# Nanobody designs against a Gordonia holo-[acyl-carrier-protein] synthase

Target sequence: MRISVGCDLIDVADVAESIDTFGDRYLHRVYTEQEVAACEGSAFAERLAARFAAKEAVIKALGMVDVPTPLREIEVVSRAGVPSVVLSGGVARWADACGWSGSSVSLSHTGSQAMAVVMGFVRE

Starting nanobody, numbered sequentially along the chain: EVQLVESGGGLVQAGGSLRLSCVASGIIIGKHVMAWYRQPPGNERDWVATIDKLITFSADSVKGRFTVSRDNAKNTLYLQMNSLEPEDTATYYCWDKKNDIWGQGTLVTVSS

Folding the sequences together gives this model.
């Protein structure tokens, strides 16, 4: 078994600016309804930024550099406060072709920055 | 002073392609939300596509045909227009959201 790793660090202000600029078009383009609902409340932009970073981290771990990637196909779900990644559509097919058998994700943020680390477990 | 200068417009037959350029000065284009708008003859200015640090968006009417991009080394915003239709005839403008500054526009005419 091999490990593929991606990480991403993002400025929360960039996510806040995209929300300000595009409103619901940004949210619907990038996030699922479940992701938006999970982030509602205090630290909304920070939690969305962490999820954006997770999607970017998955792209890096999958080697999808310079491939147009529907970000909604990379969903961060939370169960009992523990995040995980669920892939669908074309991203799921790419991950399967790469031999991904599972993944793990960790999210973190401050008031100004957010990051994610993703580990893909790859069959040899 | 912030300036945006569009170029690359012209006359093209339907089905053809053009690439528009918007050269920026007075800003670092990679740090700004930038957009393309167009104004068809006798109509209001319509949004075409936007690029920020994170993602790009385009209007449904041009989705799959137009691509916004930028080259940070040249401080230049691009609009690649493929499969052009007569309805795409308009003056195309680039826009810097932060400063609310527009370029002078470049005319694209698509003949049938």
């Amino acid at each position: 078994m091999r490990i593929s790793v991606g990480c991403d660090l993002i400025d929360v202000a960039d996510v806040a600016e995209s929300i300000d600029t595009f409103g619901d078009r940004y949210l619907h383009r990038v996030y699922t309804e479940q992701e938006v609902a999970a982030c509602e409340g205090s630290a909304f932009a920070e939690r969305l930024a962490a999820r954006f970073a997770a999607k970017e981290a998955v792209i890096k771990a999958l080697g999808m550099v310079d491939v147009p990637t529907p970000l909604r196909e990379i969903e961060v779900v939370s169960r009992a406060g523990v995040p995980s990644v669920v892939l669908s559509g074309g991203v799921a097919r790419w991950a399967d072709a790469c031999g991904w058998s599972g993944s793990s994700v960790s999210l973190s943020h401050t008031g100004s920055q957010a990051m994610a680390v993703v580990m893909g477990f790859v069959r040899e | 002073e912030v300036q945006l200068v569009e170029s690359g417009g012209g006359l093209v037959q339907a089905g053809g392609s053009l690439r528009l350029s918007c050269v920026a000065s007075g800003i670092i284009i990679g740090k700004h939300v930038m957009a393309w708008y167009r104004q068809p003859p006798g109509n209001e200015r319509d949004w075409v596509a936007t690029i920020d640090k994170l993602i790009t968006f385009s209007a449904d009417s041009v989705k799959g045909r137009f691509t916004v991009s930028r080259d940070n080394a040249k401080n230049t915003l691009y609009l690649q227009m493929n499969s052009l239709e007569p309805e795409d005839t308009a003056t195309y403008y680039c826009w810097d959201k932060k400063n609310d500054i527009w370029g002078q526009g470049t005319l694209v005419t698509v003949s049938s």

All structures and binding effects described here are predicted by computation, and none has been measured in a laboratory.

## 1. K53H

Binder K53, in CDR2, lies against target D14 and forms a salt bridge with it. With histidine there, the design ranks worse and has no reliable pose. Histidine is shorter and mostly uncharged, so it probably cannot maintain the ion pair. The starting nanobody remains the working design.

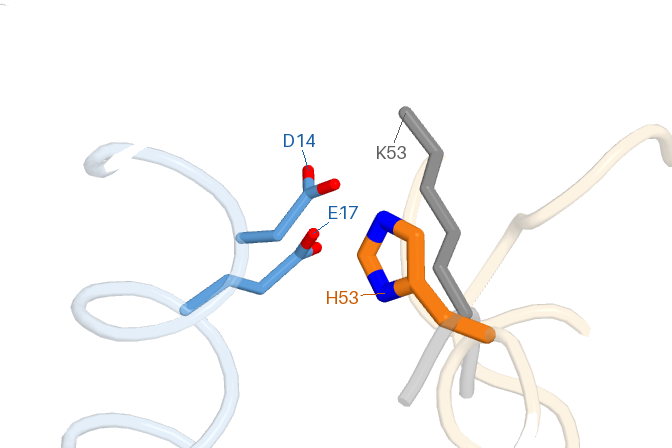
K53H laid onto the earlier pose near target D14 and E17, with the old side chain gray, the new one orange and target residues blue. Only one of the repeated predictions is pictured each time, with dashes for its possible hydrogen bonds; the text follows the consensus of the predictions, so the two can differ.

## 2. L54M

Neighboring binder L54 touches target D14, V15 and F52. Methionine is predicted to destabilize the complex greatly, and L54 stays. The variant's placement is uncertain, but since both residues are hydrophobic, leucine's branched shape may be what matters.

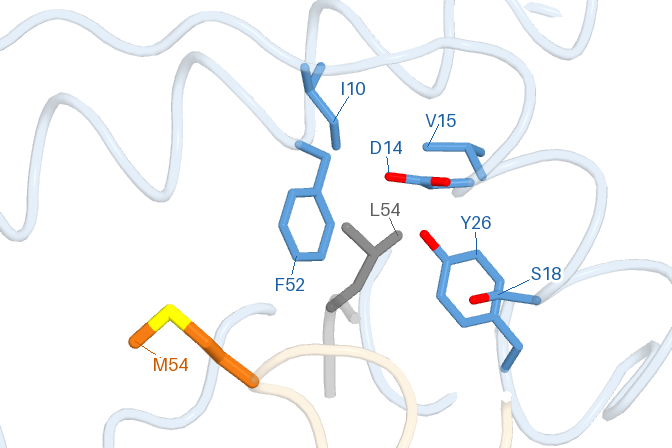
L54M laid onto the earlier pose, with target I10, D14, V15, S18, Y26 and F52.

## 3. D52H

Binder D52, also in CDR2, hydrogen-bonds to target S18. The histidine design ranks worse and is set aside. It yields no dependable pose, though a rigid ring may be hard to accommodate here.

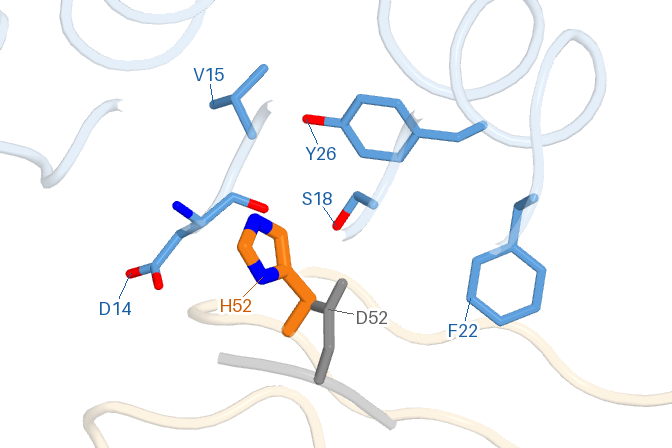
D52H beside target D14, V15, S18, F22 and Y26.

## 4. D52L

Leucine replaces the same aspartate, removing the group that bonds to target S18. The ranking is essentially unchanged, and the working design keeps D52.

The nanobody shifts, putting L52 against target D14 and F52. Binder K53 trades its salt bridge with target D14 for one with D8, and binder L54 also leaves D14. Binder V33 and W47 pick up target D14 and F22, respectively. These gains and losses seem to cancel.

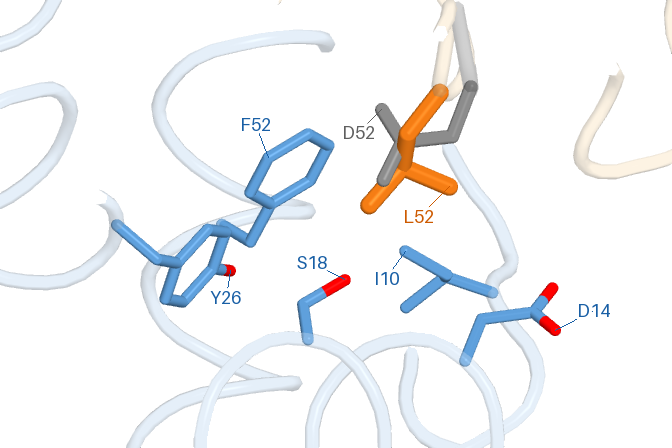
D52L with the old binder laid onto the new pose, near target I10, D14, S18, Y26 and F52.

## 5. D52Y and A59G

Tyrosine replaces the binder's partner for target S18, and glycine replaces A59, a CDR2 residue with no persistent target contact. The pair ranks far worse and is dropped. No trustworthy pose emerges. A bulky ring at 52 would fit the histidine result, but added backbone flexibility at 59 could also contribute.

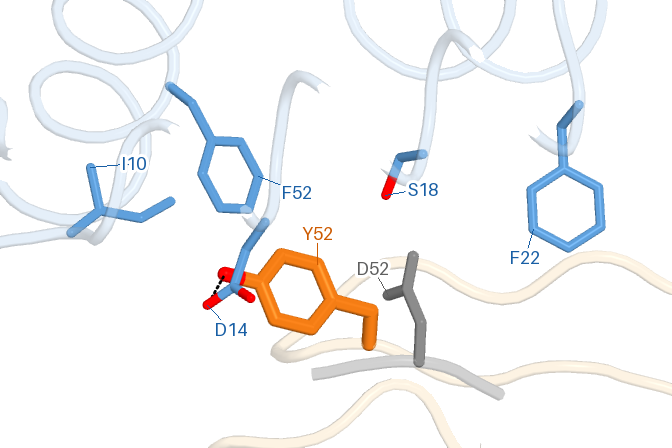
D52Y with target I10, D14, S18, F22 and F52.

## 6. D52S

Serine takes the place of binder D52 opposite target S18. This change is predicted to stabilize the complex greatly, and the variant becomes the working design.

S52 preserves the hydrogen bond and adds packing against target F22. Binder I55 gains target F22 and R29 while losing F52, and binder K97 packs less against target T21. The likely advantage is that serine bonds to S18 without bringing bulk or a negative charge close to the target's acidic D14 and E17.

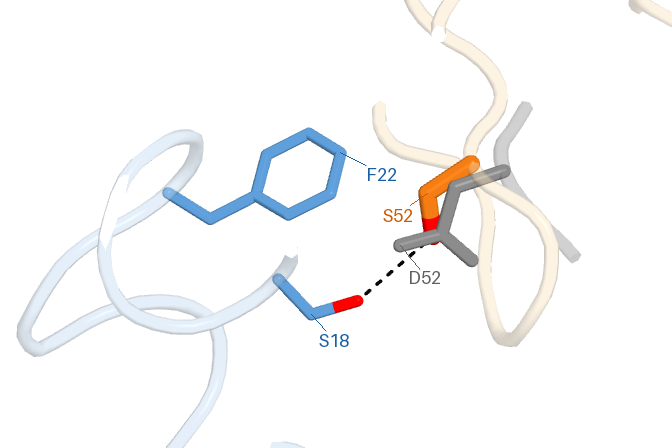
D52S next to target S18 and F22.

## 7. T50G and F57M

Both changes are in CDR2, where T50 rests on target F22 and F57 covers target F22, R25, Y26 and R29. The design ranks better, and both are carried forward.

M57 reaches the same four residues, while G50 hardly meets F22. Binder V33 and W47 now contact F22 as S52 and I55 lose it, and V33 also reaches target T21. Removing the threonine side chain may let this aromatic ring settle differently, with flexible methionine adapting around it. This design cannot separate the two effects.

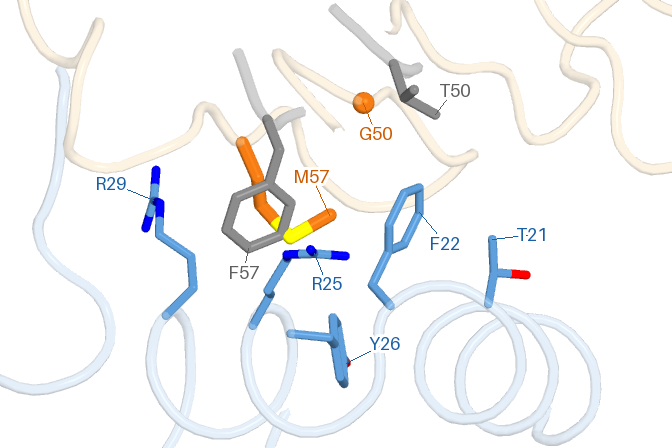
F57M and T50G with target T21, F22, R25, Y26 and R29.

## 8. G50V, I51L and K97R

Binder G50 and I51 only graze target F22. K97, in CDR3, forms a salt bridge with target D20 and both bonds to and packs against T21. Together the changes are predicted to be strongly destabilizing, so none is kept.

R97 retains the polar contacts but not the packing, and L51 makes no lasting contact. V50 presses on F22, which returns to binder S52 and I55 and leaves V33 and W47. V33 also loses T21. This reverses the rearrangement in design 7 and makes V50 a suspect, although it is not tested alone.

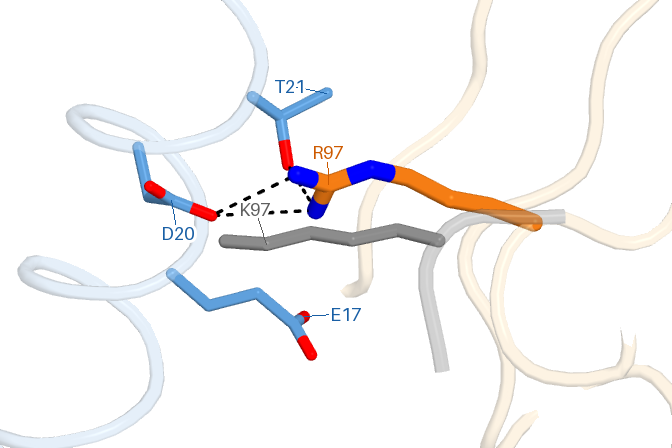
K97R beside target E17, D20 and T21.

## 9. M57N

Binder M57 spans target F22, R25, Y26 and R29. With asparagine, the design ranks far worse, and methionine is retained.

N57 reaches only F22 and R25. Binder I55 loses target R29 and V30, and F22 shifts from binder V33 to S52 and I55. A short polar side chain is probably a poor cover for a patch of aromatic rings and arginine stems.

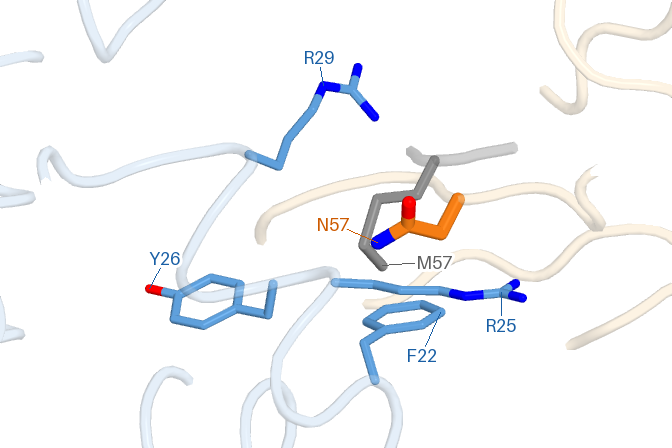
M57N with target F22, R25, Y26 and R29.

## 10. V33H

In CDR1, binder V33 sits against target E17, T21 and F22. A large destabilization is predicted for histidine, which is not adopted.

H33 hydrogen-bonds to E17 and T21 and packs against both and S18. However, it no longer touches F22, and binder W95 loses T21. The new bonds apparently fail to repay the lost nonpolar packing and the cost of removing water from polar groups.

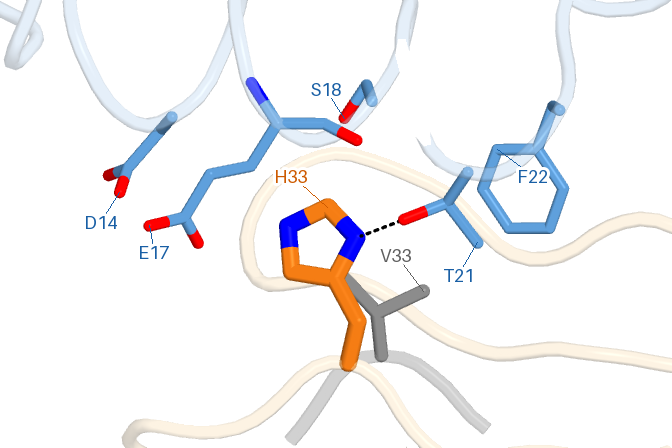
V33H among target D14, E17, S18, T21 and F22.

## 11. L54F, I55W and M57W

Three CDR2 residues become aromatic. L54 touches target D14, V15, Y26 and F52, I55 touches target Y26, R29, V30 and F52, and M57 covers the patch around F22. The combination ranks far worse and is discarded. Its pose is unresolved, so crowding by three large rings is only a plausible explanation.

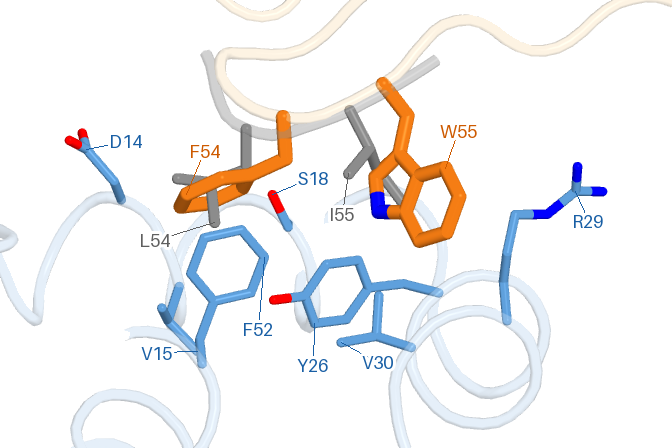
I55W and L54F with target D14, V15, S18, Y26, R29, V30 and F52.

## 12. L54F

Phenylalanine alone now replaces the leucine that meets target D14, V15, Y26 and F52. The design ranks worse, leaving L54 in place.

F54 keeps D14 and F52 and reaches target I10, but gives up V15 and Y26. Binder M57 also loses target R25. As with methionine, hydrophobic character seems insufficient without leucine's shape. The penalty is smaller than in design 11, suggesting that the tryptophans add a cost there.

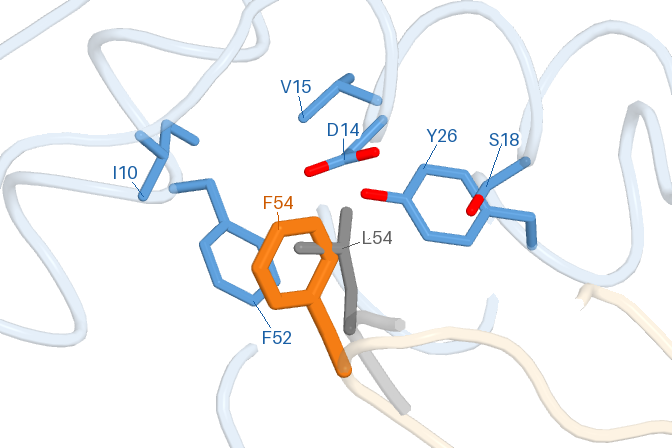
L54F with target I10, D14, V15, S18, Y26 and F52.

## 13. I51Y, L54R and I55K

Tyrosine replaces binder I51, which just brushes target F22. Positive charges replace L54 and I55, which share target Y26 and F52. The predicted result is a much less stable complex, and the working design stands. The pose is uncertain, but burying two charges against a largely nonpolar surface would probably be costly. The tyrosine's share is unknown.

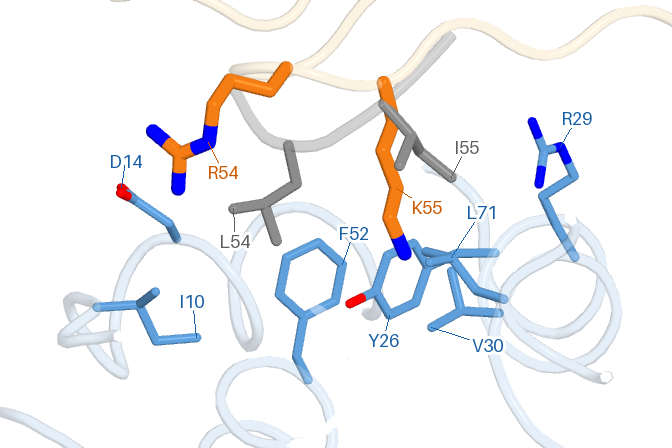
I55K and L54R laid onto the earlier pose, with target I10, D14, Y26, R29, V30, F52 and L71.

## 14. V33L, I51L and K97Q

Binder V33 contacts target E17, T21 and F22, I51 skims F22, and K97 makes polar contacts with target D20 and T21. This design ranks better and becomes the working design, with all three changes.

L33 keeps the same partners, and L51 remains marginal. Q97 packs against T21 without the salt bridge or hydrogen bond, and binder W47 loses F22. The contacts do not explain the gain. Leucine may fill the space at 33 more fully, but no change is isolated. The D20 salt bridge appears dispensable in this combination.

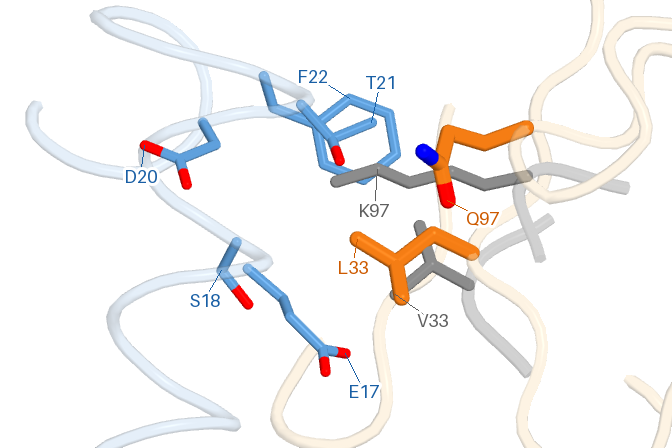
V33L and K97Q with target E17, S18, D20, T21 and F22.

## 15. L33A, G50K and S52Q

Binder L33 lies on target E17, T21 and F22, G50 scarcely reaches F22, and S52 bonds to target S18. The three changes are predicted to destabilize the complex severely and are not kept.

The nanobody moves, and A33 has no consistent contact. K50 takes over the S18 bond and packs against target F22 and Y26, while Q52 bonds to Y26 and touches target F52. Binder K53 and L54 leave target D14, with K53 turning to D8 and the backbone of L9. Longer side chains at 50 and 52 may force this move, while alanine gives up useful packing.

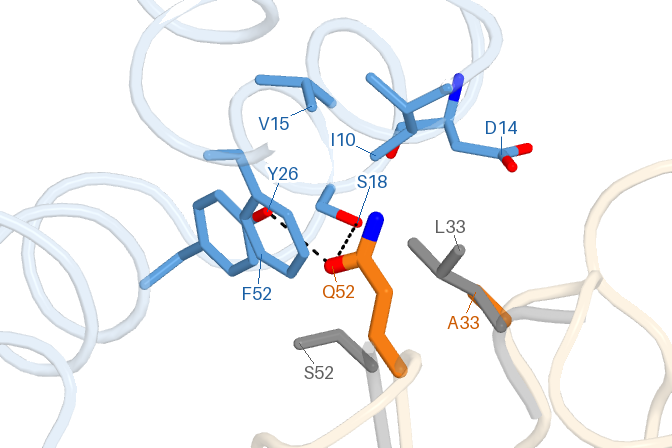
S52Q and L33A with the old binder laid onto the new pose, near target I10, D14, V15, S18, Y26 and F52.

## 16. L33V and M57F

Two binder positions revert to their starting residues. L33 contacts target E17, T21 and F22, and M57 contacts F22, R25, Y26 and R29. The design ranks worse, so L33 and M57 stay.

Both replacements keep those partners, but binder T56 loses its backbone hydrogen bond to target R29. The rigid ring may nudge the loop, or valine may fit more loosely.

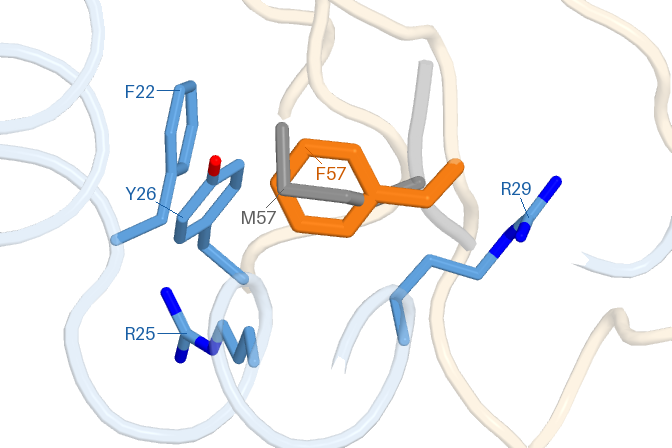
M57F against target F22, R25, Y26 and R29.

## 17. L33V, M57F and N99S

The same two reversions around target F22 are joined by a change at N99, a CDR3 residue with no regular target contact. This combination is predicted to destabilize the complex and is dropped.

S99 makes no steady contact either. The bond from binder T56 to target R29 is again missing, as is the salt bridge from binder K53 to target D14. The outcome resembles design 16, so serine seems to matter little.

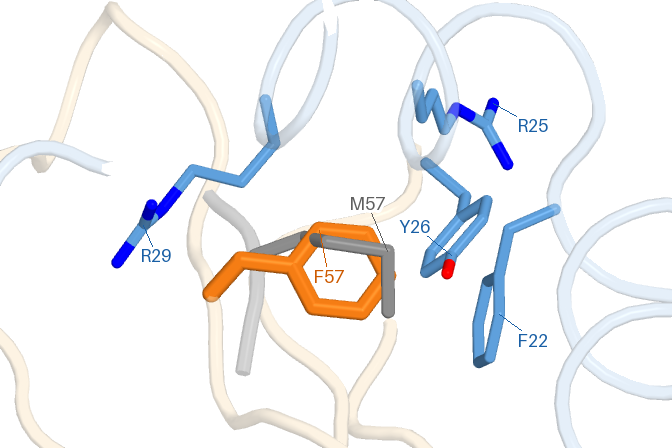
M57F with target F22, R25, Y26 and R29.

## 18. G50F and L54G

Phenylalanine replaces binder G50 at the edge of target F22, while glycine removes the L54 side chain from target D14, V15, Y26 and F52. The design ranks far worse and is not carried forward. No convincing pose is found. Crowding at 50 and a cavity at 54 could each be responsible.

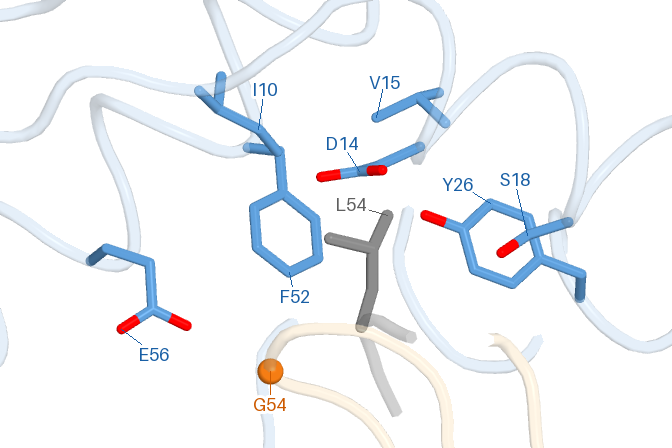
L54G with target I10, D14, V15, S18, Y26, F52 and E56.

## 19. L33V, G50T and M57F

Binder L33 and M57, which both pack against target F22, revert along with G50, which has only slight contact there. The predicted destabilization is large, and the working design is unchanged.

T50 and binder S52 now touch F22, but S52 loses its bond to target S18. V33 only grazes target E17 and F22, F57 misses R29, and binder W95 and Q97 both leave target T21. Only G50T distinguishes this from design 16, and the larger penalty suggests that a side chain at 50 holds the surfaces apart.

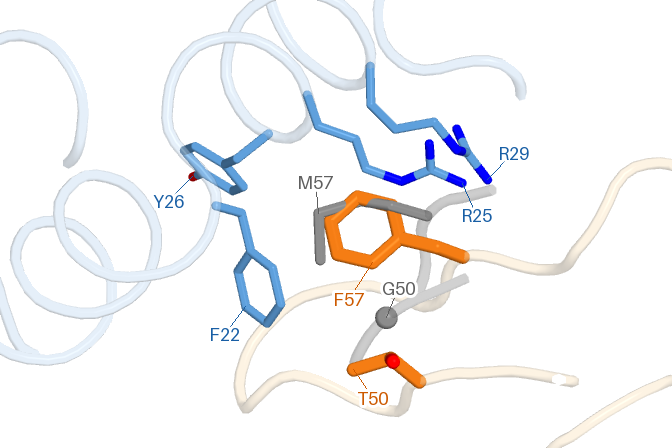
M57F and G50T with target F22, R25, Y26 and R29.

## What the predictions favor

Design 14 is the best overall. It carries V33L, T50G, I51L, D52S, F57M and K97Q, ranks far better than the starting nanobody, and has a confidently predicted interface.

Final sequence: EVQLVESGGGLVQAGGSLRLSCVASGIIIGKHLMAWYRQPPGNERDWVAGLSKLITMSADSVKGRFTVSRDNAKNTLYLQMNSLEPEDTATYYCWDQKNDIWGQGTLVTVSS

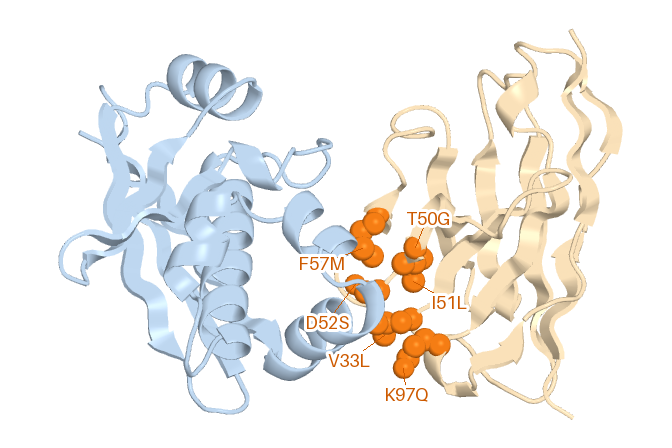
The final complex, with the target pale blue, the binder pale orange and side chains that differ from the start as orange spheres.

CDR2 carries most of the modelled interface, against a helical surface of the target. The predictions favor leucine at binder 54 for target D14, V15, Y26 and F52. Binder I55 covers target Y26, R29, V30 and L71, though it is never changed alone. Position 57 suits a long, nonpolar side chain such as methionine, lying across target F22, R25, Y26 and R29.

Around this packing, the favored polar contacts are a small, neutral serine at binder 52 for target S18, lysine at 53 for target D14 and E17, and the backbone of T56 for target R29. Glycine at binder 50 appears to leave room for target F22, while an aliphatic residue at 33 meets target E17, T21 and F22. Binder W95 and Q97 add packing on T21, and framework W47 rests on target R25.

The predictions argue against side chains at binder 50, rings at 52, histidine at 33 or 53, a short polar residue at 57, and any of the tested replacements for L54. They also disfavor loading 54 and 55 together with bulk or charge. Extra hydrogen bonds do not appear to compensate for disturbing the close nonpolar fit.